The binder, a nanobody, covers a surface of the Sciscionella urease accessory protein UreD where a helical stretch near the C-terminus lies beside several strands and their connecting loops. Its CDR2 loop meets the helical stretch, while CDR3 reaches across both helix and strands.

Target sequence: MRAEASITARPGALHWSEQPPLTVRRTGSDRCHLVASAGGPLGGDELALSLQVQERPLTFATTAATVVQPGPGPARFRVRAELRDACLNWHAGHTVICADADYRADFAIALTGASRLCLRESLSLGRHGEPGGVARTRIRITVDGAPLLDQQTVLDGADPALCGPAGTAGMRFLSTAVLVGHGDLAIPPATERFAALPLEGPGMQILALGETGRAAEQAIDNALTCVFTKTDPP

Starting nanobody: QVQLQESGGGLVQAGGSLRLSCAASGYTFSIFEMGWYRQAPGKEREFVAAINRNGFTVYADSVKGRFTISRDNAKNTVYLQMNSLKPEDTAVYYCAAFLDAFDLEYYWGQGTQVTVSS

Predicted starting complex, target first:
Amino acid sequence: MRAEASITARPGALHWSEQPPLTVRRTGSDRCHLVASAGGPLGGDELALSLQVQERPLTFATTAATVVQPGPGPARFRVRAELRDACLNWHAGHTVICADADYRADFAIALTGASRLCLRESLSLGRHGEPGGVARTRIRITVDGAPLLDQQTVLDGADPALCGPAGTAGMRFLSTAVLVGHGDLAIPPATERFAALPLEGPGMQILALGETGRAAEQAIDNALTCVFTKTDPP
Amino acid sequence: QVQLQESGGGLVQAGGSLRLSCAASGYTFSIFEMGWYRQAPGKEREFVAAINRNGFTVYADSVKGRFTISRDNAKNTVYLQMNSLKPEDTAVYYCAAFLDAFDLEYYWGQGTQVTVSS
């Protein structure tokens, strides 16, 4: 199945188009949710989302966990976002990569002017008690046309080298946040399961591993809550 | 939508205590982070304390050890216990709700006055 959705946000205007299973609901003046239909993306599905945000903030969130199931081919999710003097807060929920599933996500995000980004993702290899499938996520970010981040992450639930002590140490849950244009932030110091890494430009990436999806997500949430001590209210 | 109403403000002597409450209307209270901010006359609104949906708390340095934020999701209420109050704590205290630290669509209460006399 192929489906597309688009969101255009400008001062005084917020419009979207959608195709099932992509459903967009406006949940605030500057907030939209992607509402998942029953079931998750199947292998062979190709889903695309485009966002154009100009001179205003937008929060884009999900309401429930996404479950990626196997099918005749990979499940593909492509996101394009263009920010022009705008702030995007991408608050994605949990994505579960079921046994034998092949999930591929590609984020391409362009920031121009006084734009800022918070991009959050959480991945689980398998449901409780099952081996995970494979996830491949690529995140590409440019700032005023210059590359800031081009990162590919491959997680394979069946790869013993990845799940060993040098890899995830048997942790099946990964949560990340990429922050661009937010200045200096009060992020907690690194541990064996948490790290905050500066980018070669105006940004940082935060990573957390966990034995449960809740633990990994909570580590990111708690770290981001610490920024209140260093930021002014909106 | 979420509506917030503060209560518990008043006049108290230095060294005293007050407990602020913020009642929220809305079925989504449990997914929101909650915070307290304050604004003294002629000053900008400043952060006091926040509690995320996991119960994790952060405090401004000026109140750490004296103030405690807590939440009761069953009652849709957030609290600020203020101990060892100082005249410098005199301000209007505002309750805030937000989806996360980077969501710029904050919901604000009307505020409650706290006055600490010498």

Residues are numbered sequentially along each chain, not by an antibody scheme. All structures and binding effects here are model predictions, not experimental findings. Each step makes one substitution in the parent sequence, the best design up to that point.

## Step 1: Phe98 to Arg

The binder's Phe98, in CDR3, rests against Phe228 on the target's helix. Binding-wise, the Arg variant is predicted to be severely impaired. Arginine only grazes target Phe228 and Thr229, and the binder's Phe47 and Ala50 also lose Phe228. A charge probably disrupts this hydrophobic cluster.

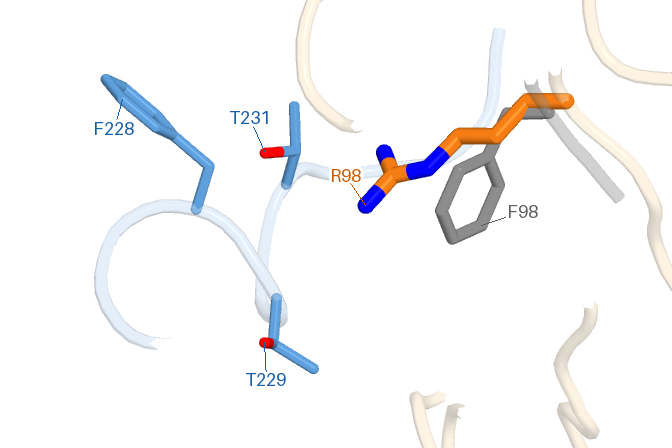
Phe98 to Arg, with the old side chain gray, the new one orange, and target Phe228, Thr229 and Thr231 blue. The close-ups each come from a single predicted structure, whose polar contacts are dashed; the discussion ignores those that don't recur across predictions.

## Step 2: Ala101 to Ser

The binder's Ala101, in CDR3, also touches target Phe228. Judged against the parent sequence, serine confers greatly diminished predicted binding. It keeps that contact, but the binder's Ala50 and Phe98 lose theirs, suggesting that even a small hydroxyl unsettles the cluster.

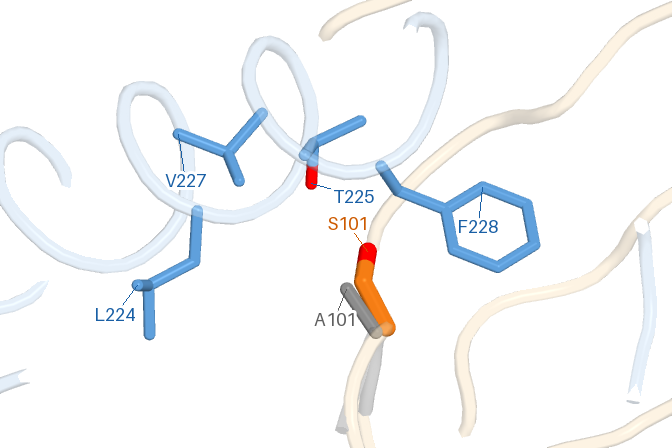
Ala101 to Ser beside target Leu224, Thr225, Val227 and Phe228.

## Step 3: Leu104 to Val

In CDR3, the binder's Leu104 contacts target Pro57, Cys87 and Pro234. Valine likely favors complex formation, and the variant becomes the parent sequence. Val104 nestles against target Asp30, Pro57, Leu58 and Thr59, its backbone hydrogen-bonding to Thr59, while the binder's Leu99 gains target Arg31 and His91. The shorter side chain may let the loop settle closer to the strands.

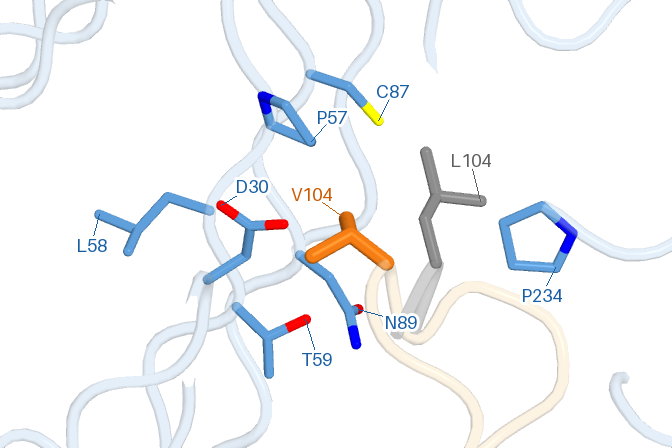
Leu104 to Val among target Asp30, Pro57, Leu58, Thr59 and Cys87.

## Step 4: Phe98 to Arg

With Val104 in place, the binder's Phe98 still leans on target Phe228. Engineered into this parent sequence, arginine is predicted to loosen binding sharply. It hydrogen-bonds to target Thr229 but gives up Phe228, apparently a poor exchange for aromatic packing.

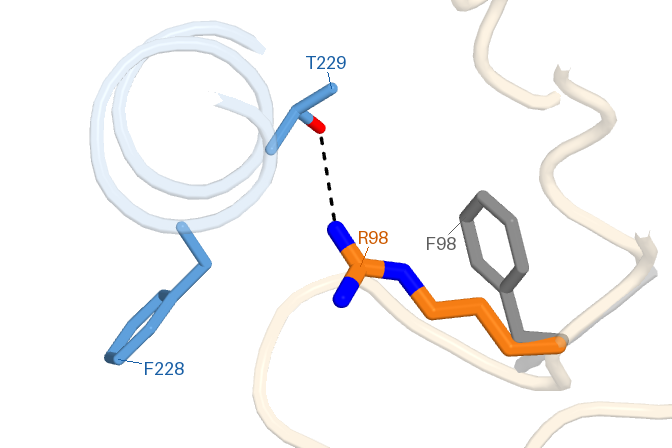
Phe98 to Arg near target Phe228 and Thr229, with the old binder laid onto the new pose.

## Step 5: Val58 to Glu

The binder's Val58, in CDR2, lies against target Thr225 and Cys226. Carrying glutamate, the binder is expected to attach far less firmly. The variant cannot be placed reliably, so its contacts are unknown. Burying a carboxylate against this uncharged part of the helix would plausibly be costly.

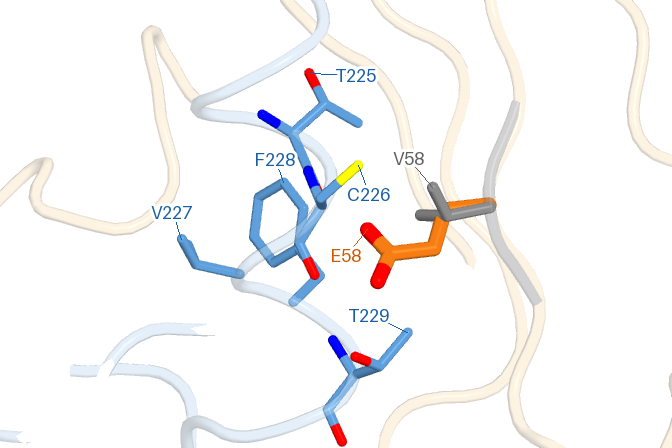
Val58 to Glu near target Thr225 and Cys226, with the variant laid onto the earlier design's pose.

## Step 6: Ala101 to Ser

The binder's Ala101 touches target Phe228, now in the Val104 background. The Ser variant's predicted binding is badly impaired. Serine adds a hydrogen bond to target Lys230, but the binder's Ala50 and Phe98 again lose Phe228, which seems to matter more.

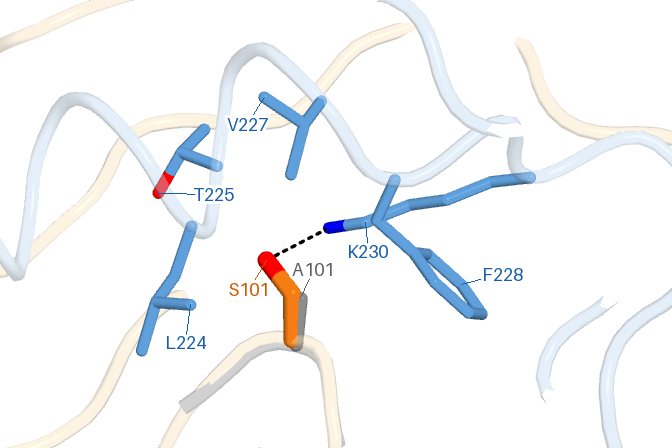
Ala101 to Ser beside target Leu224, Phe228 and Lys230.

## Step 7: Ala101 to Gln

The same binder alanine, with its methyl against target Phe228, becomes a longer amide. Relative to the parent sequence, this confers much weaker modelled binding. Glutamine touches target Leu224 and Phe228 and hydrogen-bonds to the Leu224 backbone, but the binder's Phe102 loses target Leu185 and Val227. As with serine, something larger and more polar than alanine appears to disturb its neighbors.

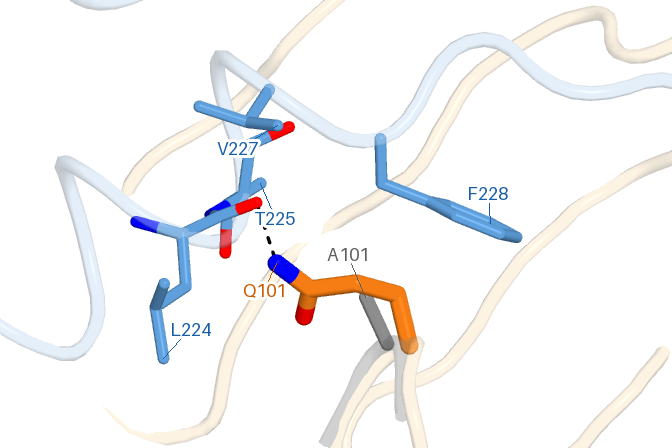
Ala101 to Gln beside target Leu224, Val227 and Phe228.

## Step 8: Phe56 to Met

The binder's Phe56, in CDR2, covers target Asn222, Thr225 and Cys226. Methionine likely disfavors complex formation. It retains only Asn222, suggesting that a flexible chain covers this helical face less well than a flat ring.

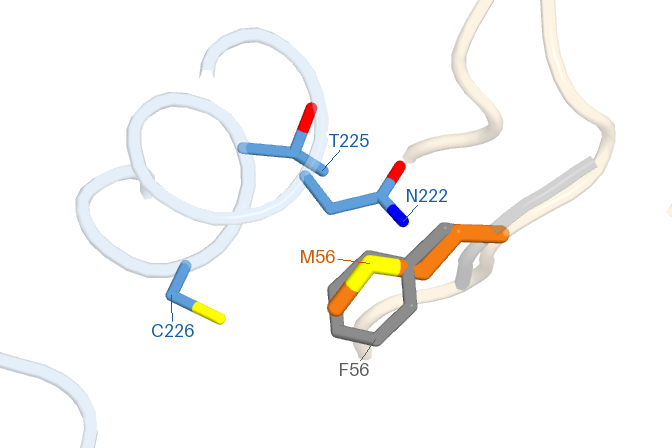
Phe56 to Met against target Asn222, Thr225 and Cys226.

## Step 9: Phe102 to Leu

From CDR3, the binder's Phe102 fills a largely hydrophobic pocket formed by target Cys118, Leu179, His182, Leu185, Leu224 and Val227. Introducing leucine is predicted to loosen binding. It keeps Cys118 and Leu224 and picks up target Asn89 and Phe228, but loses the rest of the pocket, which it is probably too small to fill.

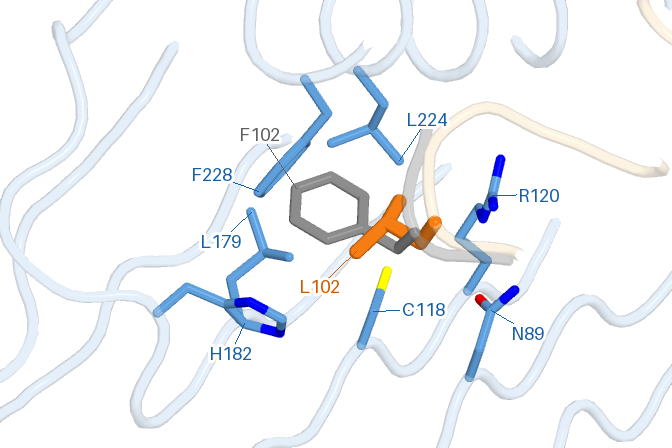
Phe102 to Leu among target Asn89, Cys118, Leu179, His182, Leu224 and Phe228.

## Step 10: Asp100 to Gly

The binder's Asp100, in CDR3, hydrogen-bonds to Asn89 and His91 on the target's strands. With glycine here, the binder is expected to attach less firmly. Both bonds vanish, leaving only a faint contact with target Phe228. Losing this polar anchor is the likely cause, though glycine may also make the loop floppier.

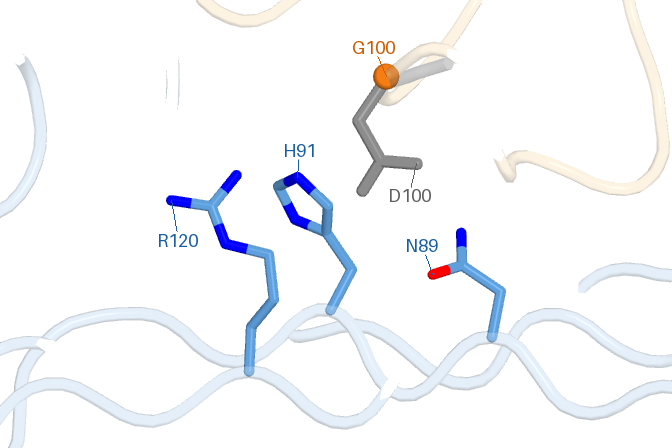
Asp100 to Gly near target Asn89, His91 and Arg120.

## Step 11: Asn54 to Met

In CDR2, the binder's Asn54 touches target Gln218 and hydrogen-bonds to Asn222. In predicted binding, the Met variant is impaired. Methionine lies along target Arg214 and Gln218, but the added packing apparently cannot replace the hydrogen bond on this polar stretch.

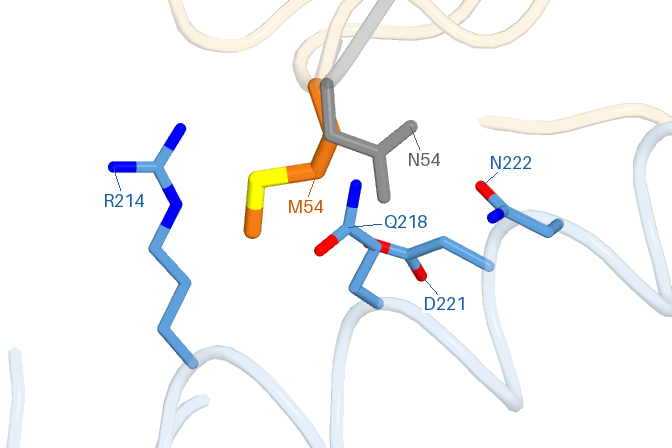
Asn54 to Met near target Arg214, Gln218, Asp221 and Asn222.

## Step 12: Asn52 to Gln

The binder's Asn52, also in CDR2, hydrogen-bonds to target Asn222 and Thr225. Compared with the parent sequence, glutamine confers greatly diminished computed binding. It bonds to target Asp221 instead, while the binder's Glu33 loses its bond to target Thr225 and the binder's Arg53 its salt bridge to target Glu217. One extra methylene seems enough to throw the network out of register.

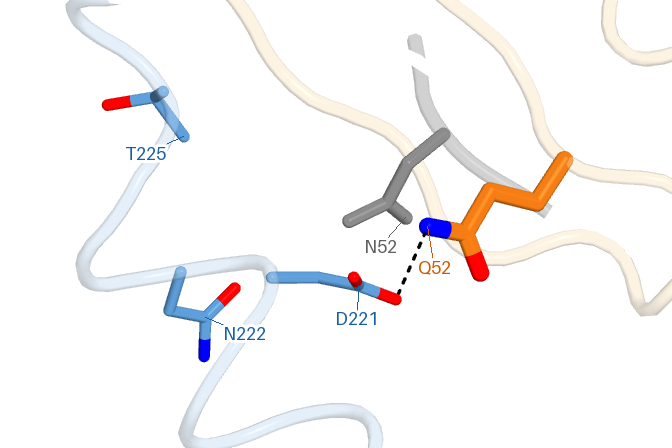
Asn52 to Gln near target Asp221, Asn222 and Thr225.

## Step 13: Glu105 to Leu

The binder's Glu105, in CDR3, sits against target Gly28 and Ser29 and hydrogen-bonds to the backbone of Ser29 and Asp30, despite Asp30's like charge. Leucine likely disfavors complex formation strongly. No trustworthy pose emerges, but a leucine side chain cannot make those bonds, so they may outweigh the repulsion.

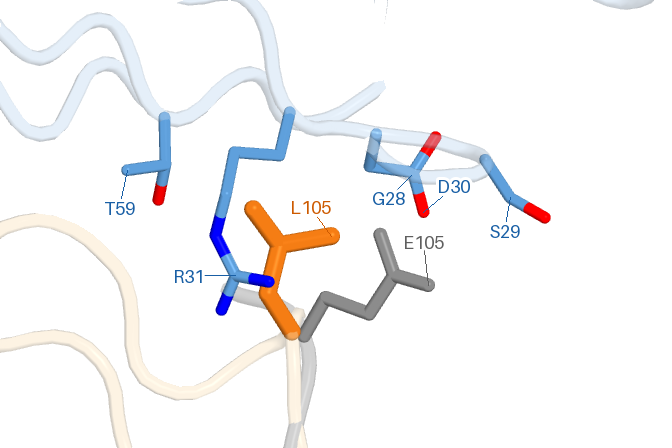
Glu105 to Leu near target Gly28, Ser29, Asp30 and Arg31, with the variant laid onto the earlier design's pose.

## Step 14: Tyr106 to Phe

The binder's Tyr106, in CDR3, contacts target Phe228, Pro233 and Pro234. Placed in the parent sequence, phenylalanine is predicted to tighten binding, and it is carried forward alongside Val104. The ring keeps Phe228 and leaves both prolines, while the binder's Val58 gains target Thr229. Shedding the hydroxyl may suit the hydrophobic cluster, though the contacts alone do not explain the gain.

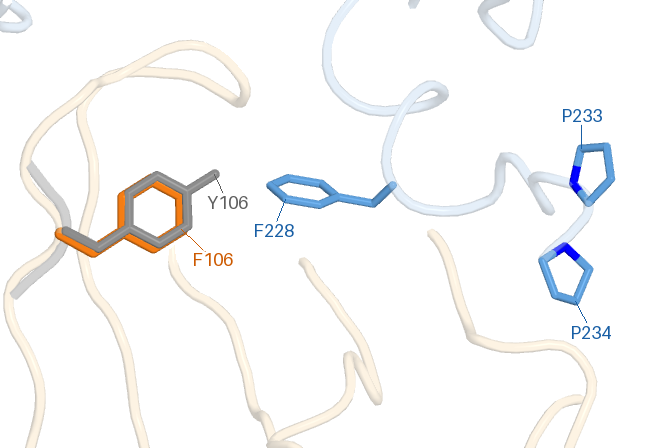
Tyr106 to Phe beside target Phe228, Pro233 and Pro234.

## Step 15: Phe98 to Arg

The binder's Phe98 now shares target Phe228 with Phe106. Carrying arginine at 98, the binder is expected to hold on far less firmly. Arginine does reach Phe228 here, but the binder's Leu99 loses target Arg31 and His91. Contact alone seems insufficient when it brings a charge into the cluster.

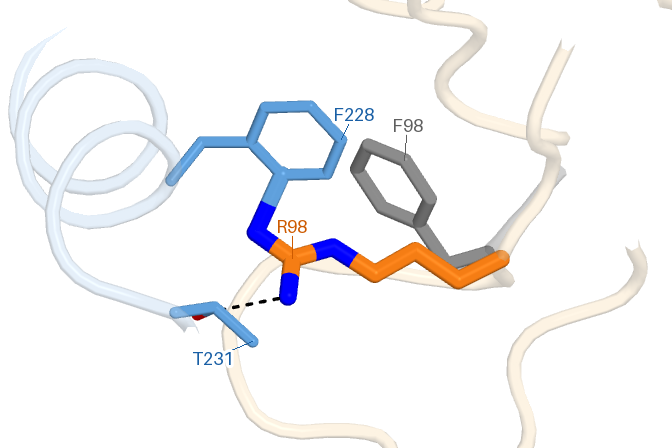
Phe98 to Arg near target Phe228 and Thr231.

## Step 16: Ala101 to Ser

The binder's Ala101 still meets target Phe228 in the Val104 and Phe106 background. The Ser variant is severely impaired in modelled binding. Serine hydrogen-bonds to target Lys230 and the Leu224 backbone, but it loses Phe228, as do the binder's Phe47, Ala50 and Phe98. The new bonds apparently cost too much hydrophobic packing.

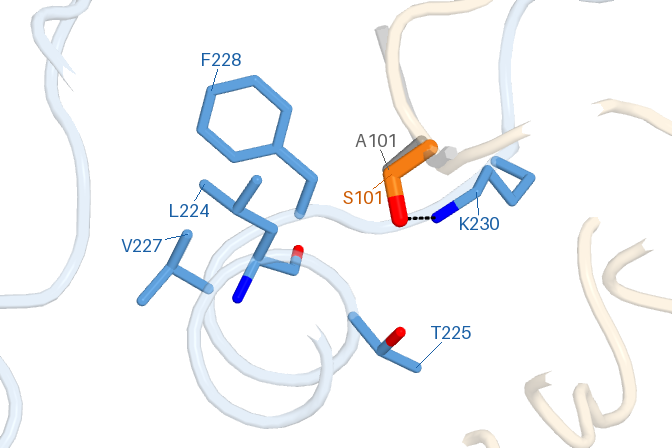
Ala101 to Ser beside target Leu224, Phe228 and Lys230.

## Step 17: Val104 to Pro

The binder's Val104 contacts target Asp30, Pro57, Leu58 and Thr59, with a backbone hydrogen bond to Thr59. Set against the parent sequence, proline confers diminished predicted binding. Only the Asp30 and Pro57 contacts survive. Proline's rigid ring and missing backbone NH probably prevent the close fit that valine achieves.

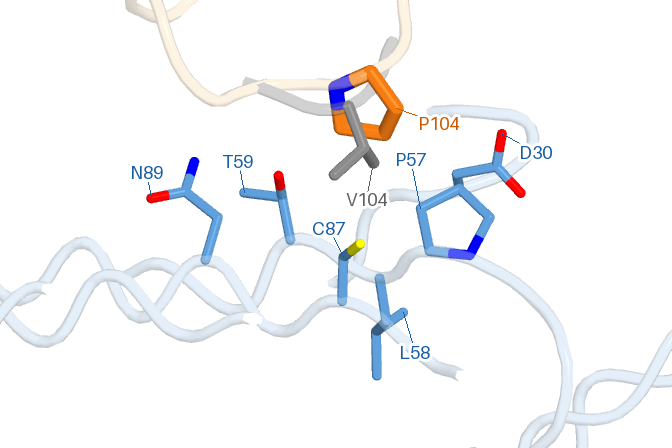
Val104 to Pro among target Asp30, Pro57, Leu58 and Thr59.

## What the target wants

The best design carries Leu104 to Val and Tyr106 to Phe. It is predicted to bind better than the starting nanobody, with a confidently modelled interface.

Final nanobody: QVQLQESGGGLVQAGGSLRLSCAASGYTFSIFEMGWYRQAPGKEREFVAAINRNGFTVYADSVKGRFTISRDNAKNTVYLQMNSLKPEDTAVYYCAAFLDAFDVEFYWGQGTQVTVSS

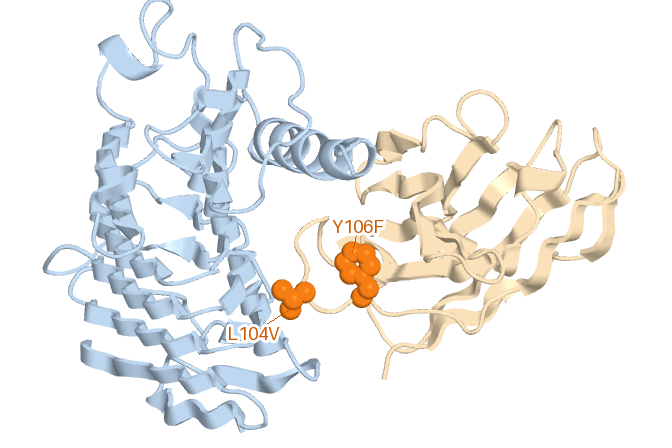
The final complex, with the target pale blue, the binder pale orange, and the side chains that differ from the start as orange spheres.

The predictions favor a nonpolar enclosure for target Phe228: aromatic rings at binder positions 98 and 106, a small alanine at 101, and valine at 58. They favor phenylalanine at binder position 102, in the pocket beside target Leu224, and at 56, across the helix. At binder position 104, they prefer compact valine, whose backbone bonds to target Thr59.

Around this core, they favor well-matched polar groups: the binder's Asn52 and Asn54 at target Asn222, its Asp100 at target Asn89 and His91, and its Glu105 at the backbone of target Ser29 and Asp30.

They argue against charge at binder positions 58 and 98, larger polar residues at 101, smaller or more flexible replacements for the rings at 56 and 102, proline at 104, and lengthening or removing the polar anchors. On this surface, a new hydrogen bond does not appear to repay disturbed hydrophobic packing.